Designing a nanobody against the ribonuclease VapC

The target is VapC from Pseudomonadota, a ribonuclease of the kind found in bacterial toxin-antitoxin systems. The binder is a nanobody of 116 residues.

Target sequence: MRYMLDTNICIYLIKNDPAHVAKKFAHLNYGDAVISVITLAELRFGAFISKYREQEEQAILGLLEDIPVLSFDETITFSYAKLRAAIPDRRKDALDRLIAAHAVAADCILVTNNEADFKDYPNLTWENWVSGC

Starting nanobody: QVQLVESGGGLVQPRGSLRLSCAASGFLSSFAEMSWYRQAPGKEREMVSTIYGGYGTTNYSDSVKGRFTISRDNAKNTVYLHMNSLKPEDTAVYYCNALGDEDGPWGQGTQVTVSS

The two are predicted to dock like this:
């Protein structure tokens, strides 16, 4: 069973806050947790605009040592179309929709602390590692 | 499975220095909490120092603050304890611990002896 971590979960790992998220991650095997390239783009943008850019970039390099990045290629566009058609509310975050489609296409459990943003997407399985049950 | 191997202990004079190493495997280490503990004969195991993943934040017990430095080399999956200004009361078996789990895993330990 493979997990796809959303952007906020990655930030919690880097900050070690809450600490139990990092503890759960460390007990996984390599390849059990991945990120979408969409998430990596968001992390790199955050680092680029930070006044602590060097520190943030080093943290991303550390994340990439243990977390494979999945490319968003054309094979995912079918899942994207299905998910978008199922939830016509155009106010849904476009990046969240892309990440949800990626998780479905890659047969991953999406790990998020914002399950309200994702719970309505069809065929998406999610877990919340922050509140955890 | 998690494996921890400590090394670098030995006999040293007071005010001397040593570097301990902990080679770690079997877990994803980039964000793992790694700690050094020590146990003197007849005493309980006590925390010496901790390094947290991500930004590499460190913490030290009051008894070693200013004298010991913890560091991590993620490429080698190794945690170090640089011990300076050693005192006889630092004599103990030093253990590495991962993930803050008090039931283990623990390494086998490395003996540090500071003699006058």
């Amino acid at each position: 069973m493979r997990y796809m971590l959303d952007t906020n979960i990655c930030i919690y790992l880097i900050k070690n806050d809450p600490a139990h998220v990092a503890k759960k991650f460390a007990h996984l095997n390599y390849g059990d947790a991945v990120i979408s390239v969409i998430t990596l783009a968001e992390l790199r943008f955050g680092a680029f605009i930070s006044k602590y850019r060097e520190q943030e970039e080093q943290a991303i390099l550390g994340l990439l040592e243990d977390i494979p990045v999945l490319s968003f290629d054309e094979t995912i566009t079918f899942s994207y179309a299905k998910l978008r058609a199922a939830i016509p509310d155009r106010r849904k975050d476009a990046l969240d929709r892309l990440i949800a489609a990626h998780a479905v296409a890659a047969d991953c459990i999406l790990v998020t602390n914002n399950e309200a943003d994702f719970k309505d997407y069809p065929n998406l399985t999610w877990e919340n590692w922050v509140s955890g049950c | 499975q998690v494996q921890l191997v400590e090394s670098g202990g030995g006999l040293v004079q007071p005010r001397g220095s040593l570097r301990l190493s902990c080679a770690a495997s079997g877990f994803l280490s980039s964000f793992a909490e790694m700690s050094w503990y020590r146990q003197a004969p007849g005493k309980e195991r006590e925390m010496v120092s901790t390094i947290y993943g991500g930004y590499g934040t460190t913490n030290y017990s009051d008894s070693v603050k200013g004298r010991f430095t913890i560091s991590r080399d993620n490429a080698k999956n190794t945690v170090y304890l640089h011990m300076n200004s050693l005192k006889p009361e630092d004599t103990a078996v030093y253990y590495c611990n991962a993930l803050g789990d008090e039931d283990g895993p623990w390494g086998q330990g490395t003996q540090v002896t500071v003699s006058s």

Residues are numbered sequentially along each chain, without any antibody numbering scheme. The site on the target is mostly helical and takes in Leu13 to Asn16, Ala22 to Tyr30, and parts of the stretch from Gln55 to Asp66. It mixes nonpolar side chains, such as Ile14, Phe25 and Leu63, with charged ones, such as Lys23, Glu56 and Asp66. The nanobody meets it with its loops CDR1, CDR2 and CDR3.

Every structure and outcome here comes from computer prediction, with nothing measured in a laboratory. Each trial makes one replacement in the template, meaning the best design so far, and is judged against it.

Is changing the binder's Tyr52 to Val, in CDR2, likely to harm binding? Result: no, a large benefit is predicted. The tyrosine only grazes the target's Asn16, whereas the smaller valine rests against it. The backbone of the binder's Phe31 also gains a hydrogen bond to Asn16, although the binder's Leu28 loses contact with the target's Asn29, and its Ser30 gives up part of its hold on the target's Asp66. Removing the bulky ring may let the loops settle more closely around Asn16. Val52 enters the template.

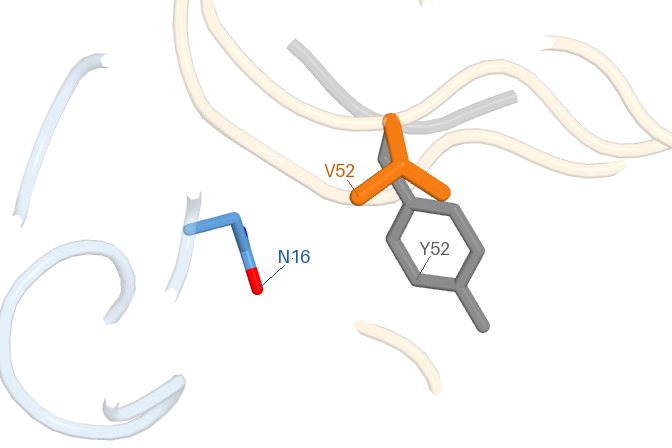
Tyr52 to Val beside the target's Asn16, with the old side chain in gray, the new one in orange and target residues in blue. The close-ups each come from a single predicted structure, whose polar contacts are dashed; the text counts only contacts that most of the models share.

Would Leu99 to Phe, in CDR3, leave the nanobody binding any differently from the template? Result: yes, more strongly, according to the prediction. In the template the leucine lies against the target's Lys23. Phenylalanine keeps that contact and extends to Ala26 and His27, while the binder's Leu28 loses touch with the target's Tyr30. A broad, flat ring probably covers this face of the helix better than a branched side chain does. Phe99 is carried forward.

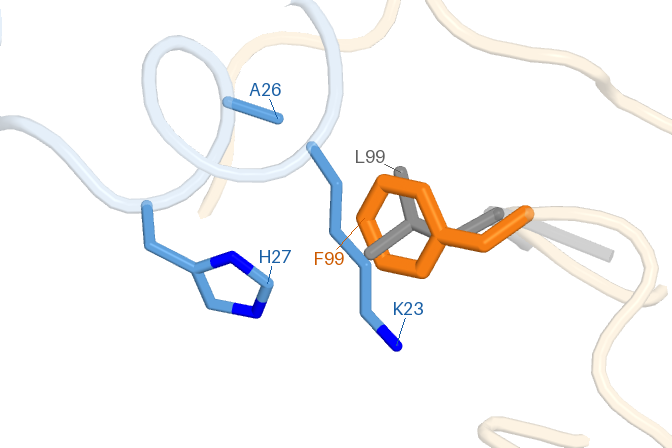
Leu99 to Phe, with the target's Lys23, Ala26 and His27.

If we change the binder's Tyr55 to Gln, in CDR2, does binding go down? Result: yes, predicted binding drops steeply. The tyrosine lies across the target's Ile14, Gln55, Glu56 and Ala59 and makes a hydrogen bond to Glu56. Glutamine retreats to Ile14, touching it and forming a hydrogen bond between the backbones, and the binder's Phe31 loses its own contact with Ile14. A flexible polar chain seems a poor substitute for a ring that spans the patch. The template keeps Tyr55.

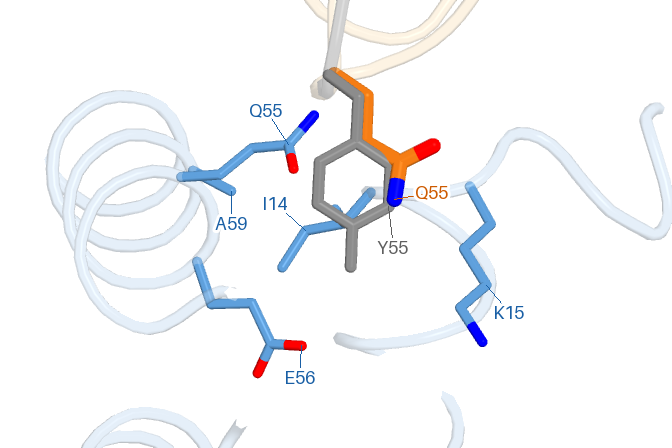
Tyr55 to Gln, with the target's Ile14, Lys15, Gln55, Glu56 and Ala59.

How does Asp101 to Glu, in CDR3, affect the thermodynamic favorability of binding? Result: the computed favorability is essentially unaffected. Aspartate forms a salt bridge with the target's Lys23, and so does glutamate. The charge is the same, and the flexible lysine can presumably accommodate a partner that is one carbon longer. With nothing gained, Asp101 stays.

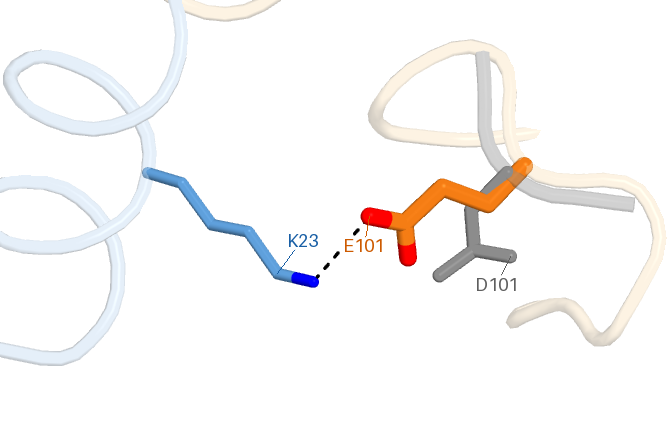
Asp101 to Glu, with the target's Lys23.

Is changing the binder's Leu28 to Met, in CDR1, likely to be harmful? Result: no, it is predicted to be beneficial. The leucine sits against the target's Phe25 and makes a backbone-to-backbone hydrogen bond with Ala26. Methionine preserves both and also reaches the target's own Leu28 and its Asp66. Being longer and unbranched, it can probably follow the shape of this surface more closely while remaining nonpolar. Met28 joins the template.

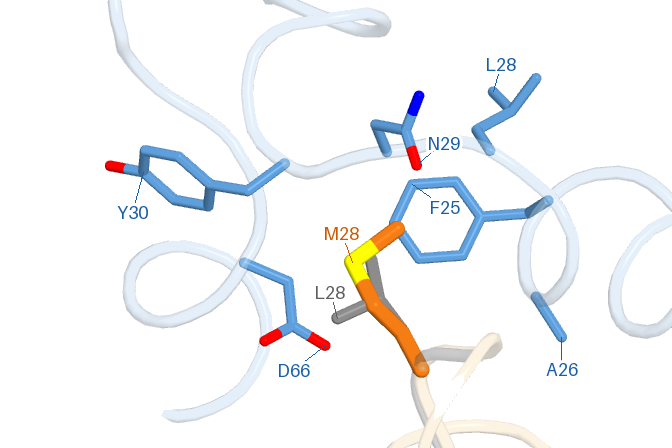
The binder's Leu28 to Met, with the target's Phe25, Ala26, Leu28, Asn29, Tyr30 and Asp66.

Would the binder's Tyr55 to Gly make any difference to binding? Result: yes, it is predicted to bind far more weakly. Glycine has no side chain to cover the target's Ile14, Gln55, Glu56 and Ala59, and no hydroxyl to offer Glu56. The variant cannot be placed reliably on the target, so its contacts are unknown. Together with the glutamine trial, this suggests that the tyrosine is an anchor, and it is retained.

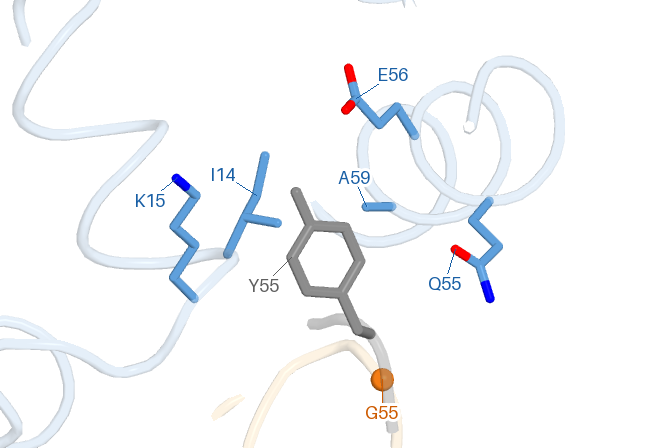
Tyr55 to Gly, with the target's Ile14, Lys15, Gln55, Glu56 and Ala59.

If we introduce Phe27 to Thr, in CDR1, does binding fall? Result: yes, it falls sharply in the prediction. The phenylalanine rests on the target's Ala26, and with the small, polar threonine no dependable binding position emerges. So modest a contact hardly explains so large a loss. The ring may also support the shape of CDR1, though that is an inference. Phe27 remains.

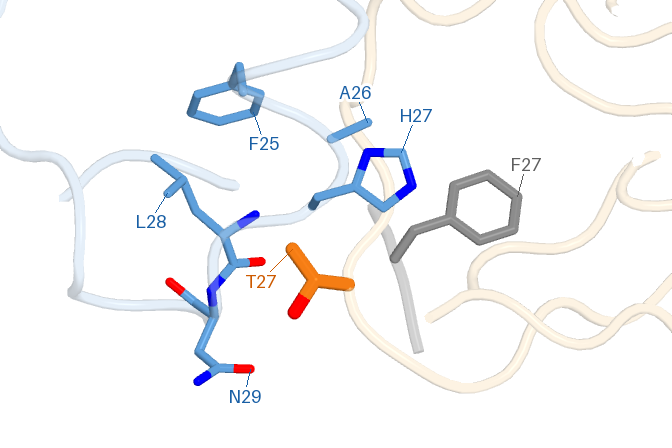
Phe27 to Thr, with the variant laid onto the template's pose beside the target's Phe25 to Asn29.

What does the binder's Phe27 to Trp do to the favorability of binding? Result: the modelled favorability goes down. The nanobody shifts on the target, and the tryptophan meets Asn29, Tyr30 and Asp66 in place of Ala26. The binder's Ser29 picks up contact with Ala26, and both Ser29 and Ser30 gain hydrogen bonds to Asp66. However, Met28 loses its backbone bond to Ala26 and its packing against the target's Phe25 and Leu28. The larger ring appears to cost more by displacing Met28 than the new contacts repay, and the template is unchanged.

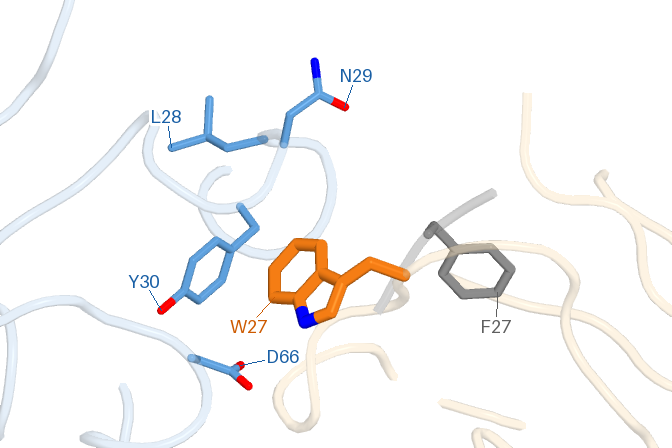
Phe27 to Trp, with the previous binder laid onto the new pose beside the target's Leu28, Asn29, Tyr30 and Asp66.

Is the binder's Phe27 to Pro likely to hurt binding? Result: yes, the predicted harm is large. Proline removes the aromatic ring that lies on the target's Ala26 and also constrains the backbone, and the variant has no trustworthy placement. With threonine, tryptophan and proline all falling short, this position seems to need a ring of about phenylalanine's size. We keep Phe27.

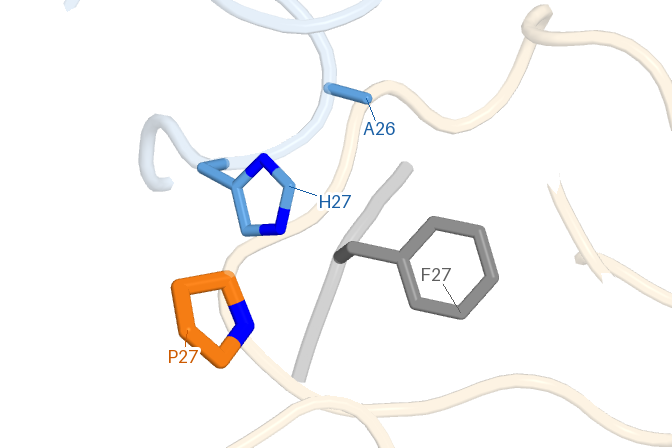
Phe27 to Pro, with the variant laid onto the template's pose beside the target's Ala26 and His27.

Would Phe31 to Ile, in CDR1, change how well the nanobody binds? Result: yes, much weaker binding is predicted. The phenylalanine nestles among the target's Leu13, Ile14, Phe25, Leu63 and Asp66, and its backbone makes a hydrogen bond to Asn16. With isoleucine, the way the proteins meet becomes uncertain. Both side chains are hydrophobic, so the likely difference is shape: the shorter, branched isoleucine may be unable to fill the space that the ring occupies. Phe31 stays in the template.

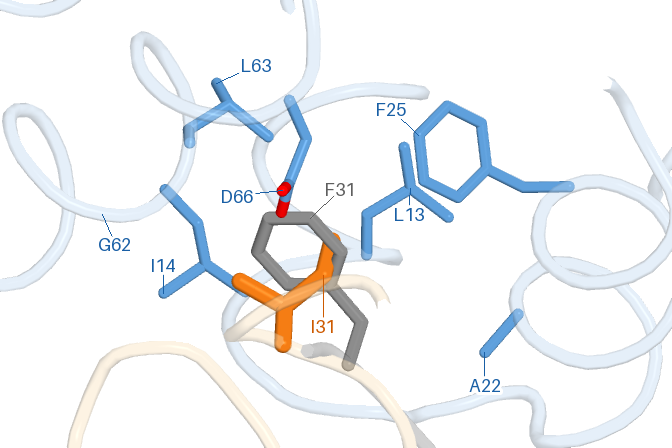
Phe31 to Ile, with target residues including Leu13, Ile14, Phe25, Leu63 and Asp66.

If we put in Gly53 to Val, in CDR2, does binding go down? Result: yes, the prediction is a large drop. The glycine only brushes the target's Ile14 and Asn16, and the valine variant yields no reliable arrangement of the complex. Lost contacts do not account for this. There may be no room for a branched side chain, or the loop may need a backbone turn that glycine makes easily. Gly53 is kept.

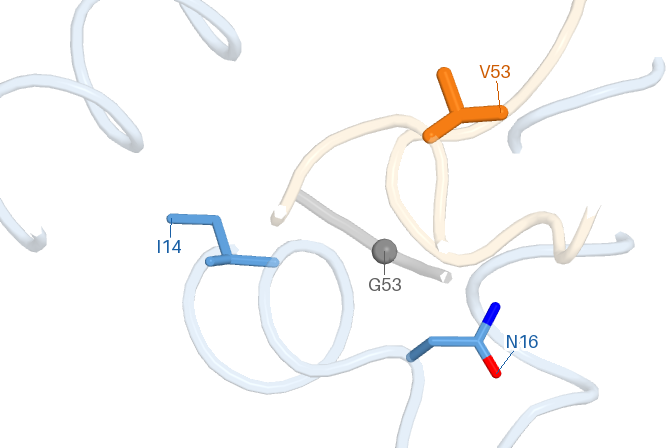
Gly53 to Val, with the variant laid onto the template's pose beside the target's Ile14 and Asn16.

How is the favorability of binding affected by Ala32 to Val, in CDR1? Result: it is predicted to go up. Alanine makes only glancing contact with the target's Asn16, while valine reaches Ala22 and sits against it. The added methyl groups plausibly fill a small gap with nonpolar surface without disturbing the neighboring contacts. Val32 becomes part of the template.

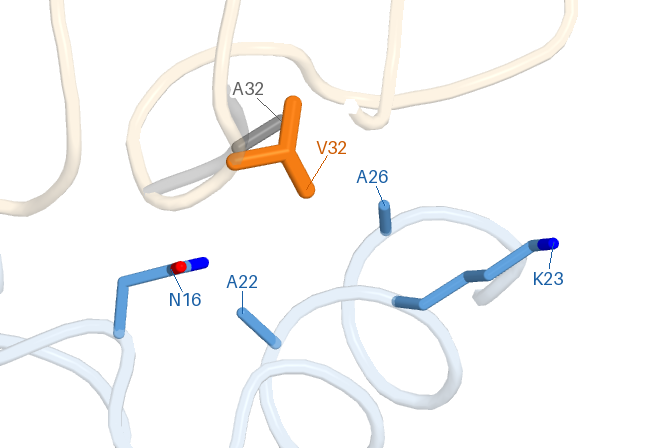
Ala32 to Val, with the target's Asn16, Ala22, Lys23 and Ala26.

Is the binder's Asp101 to Ser likely to damage binding? Result: no, it is predicted to be about neutral. The salt bridge with the target's Lys23 disappears, and serine makes no consistent contact in its place. The bridge therefore seems to contribute little overall, as is common when charged groups can be satisfied by water instead. Serine brings no advantage either, so the template keeps Asp101.

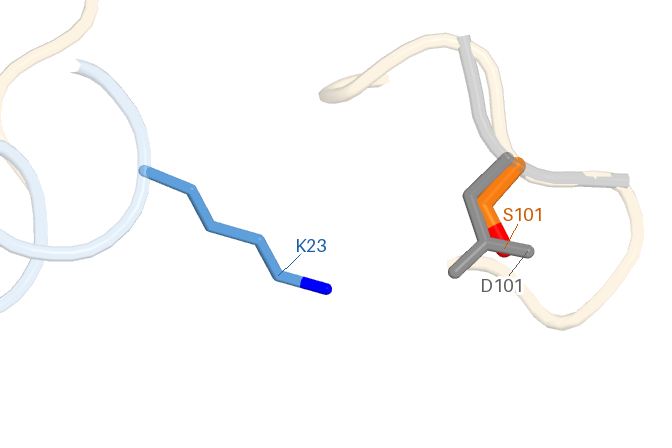
Asp101 to Ser, with the target's Lys23.

Would the binder's Tyr55 to Trp leave it binding differently from the template? Result: yes, more weakly in the prediction. Tryptophan still lies against the target's Ile14 and Gln55 and adds Lys15, but it loses contact with Glu56 and Ala59, along with the hydrogen bond to Glu56. The setback is milder than with glutamine or glycine. That pattern suggests that an aromatic ring does part of the job, and that tyrosine's shape and hydroxyl do the rest. Tyr55 stays.

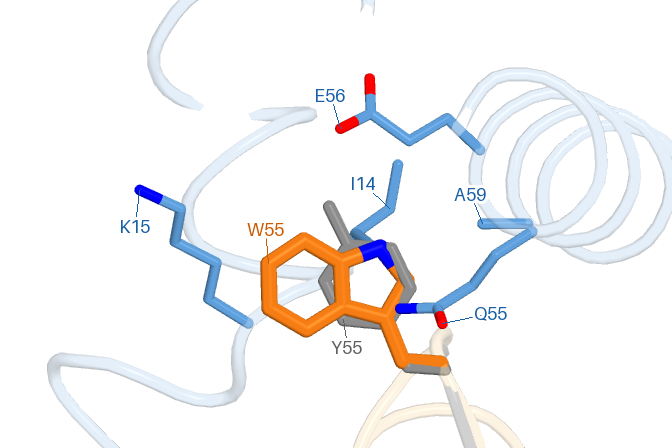
Tyr55 to Trp, with the target's Ile14, Lys15, Gln55, Glu56 and Ala59.

If we change the binder's Phe99 to Gly, does binding decline? Result: yes, computed binding drops a long way. The ring that covers the target's Lys23, Ala26 and His27 is gone, and the variant cannot be positioned with any certainty. Phenylalanine outperforms both leucine and glycine here, consistent with a need for a broad side chain against this helix. Glycine may also loosen CDR3. The template retains Phe99.

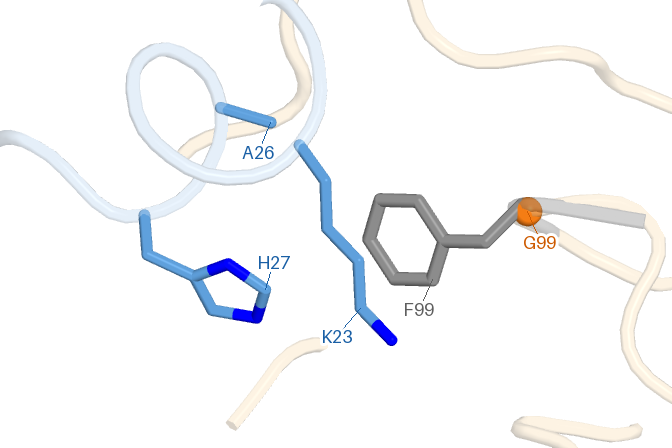
Phe99 to Gly, with the variant laid onto the template's pose beside the target's Lys23, Ala26 and His27.

What happens to the favorability of binding with the binder's Asp101 to Arg? Result: it goes down in the prediction. Where aspartate pairs with the target's Lys23, arginine brings a positive charge close to that positive lysine. Since serine is tolerated, the missing salt bridge is unlikely to be the cause, and repulsion is the more plausible reading. Asp101 is left in place.

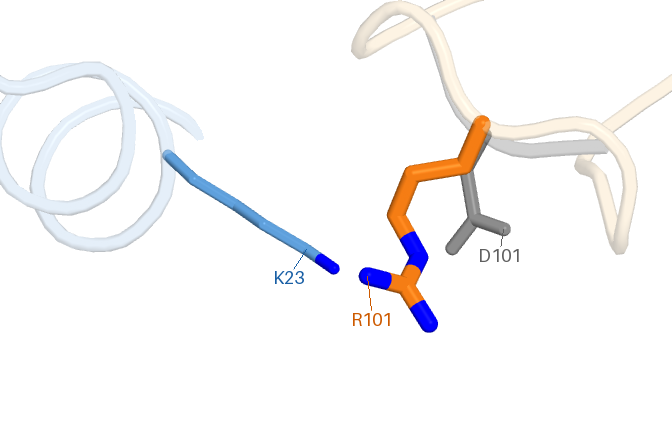
Asp101 to Arg, with the target's Lys23.

Is Gly54 to Met, in CDR2, likely to be harmful to binding? Result: yes, it is predicted to be harmful. Glycine makes a backbone-to-backbone hydrogen bond with the target's Ile14. Methionine trades it for packing against Ile14, Gly62 and Leu63. Elsewhere, the binder's Phe31 loses contact with Ile14, its Ser30 loses a hydrogen bond to Asp66, and its Met28 gains packing on Ala26 but leaves the target's Leu28. The new side chain seems to intrude on a patch that CDR1 already serves. Gly54 remains.

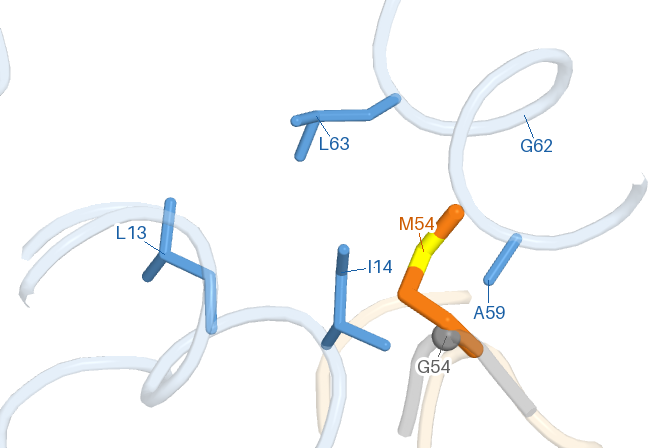
Gly54 to Met, with the target's Leu13, Ile14, Ala59, Gly62 and Leu63.

Would the binder's Val32 to Tyr alter binding? Result: yes, it is predicted to be far weaker. Valine sits on the target's Ala22, whereas tyrosine lies against Ala26 and makes a hydrogen bond to its backbone. The binder's Ser29 gains contact with the target's Phe25, but Met28 loses its own backbone bond to Ala26 and its packing on the target's Phe25 and Leu28. The space that suits valine better than alanine is apparently too small for a ring, which disrupts the seating of Met28. Val32 is kept.

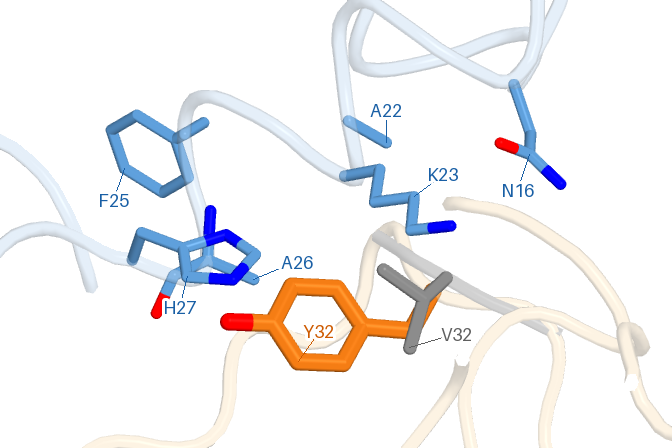
Val32 to Tyr, with the target's Asn16, Ala22, Lys23, Phe25, Ala26 and His27.

The best design overall carries Tyr52 to Val, Leu99 to Phe, Leu28 to Met and Ala32 to Val. It is predicted to bind far better than the starting nanobody, and its interface is modelled with confidence.

Final nanobody: QVQLVESGGGLVQPRGSLRLSCAASGFMSSFVEMSWYRQAPGKEREMVSTIVGGYGTTNYSDSVKGRFTISRDNAKNTVYLHMNSLKPEDTAVYYCNAFGDEDGPWGQGTQVTVSS

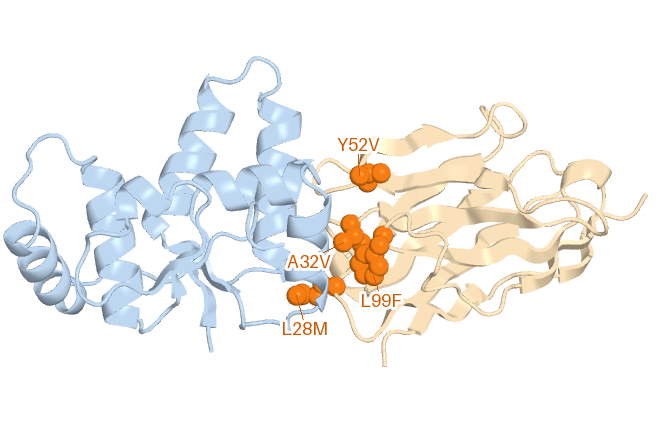
The whole final complex, with the target in pale blue, the binder in pale orange and the side chains that differ from the start as orange spheres.

So what does this target want from a binder? The predictions favor well-fitted aromatic rings at the main anchors: Phe31 in the nonpolar patch formed by the target's Leu13, Ile14, Phe25 and Leu63, Tyr55 reaching from the target's Ile14 to a hydrogen bond with Glu56, and Phe99 across the target's Lys23, Ala26 and His27. They also favor phenylalanine at binder position 27, next to the target's Ala26. Around these, they prefer moderate nonpolar side chains: a flexible Met28 against the target's Phe25, and compact valines at 32 and 52 against the target's Ala22 and Asn16. Binder positions 53 and 54, close to the target's Ile14, do better as glycine than with the side chains tried.

The predictions argue against stripping away the anchoring rings, enlarging them to tryptophan at 27 or 55, or adding bulk at 32, 53 or 54. New contacts are a poor bargain when they come with the loss of Met28's hold on the target's Phe25 and Ala26. At binder position 101, an acidic or small neutral side chain does about equally well, and the thing to avoid is a positive charge beside the target's Lys23.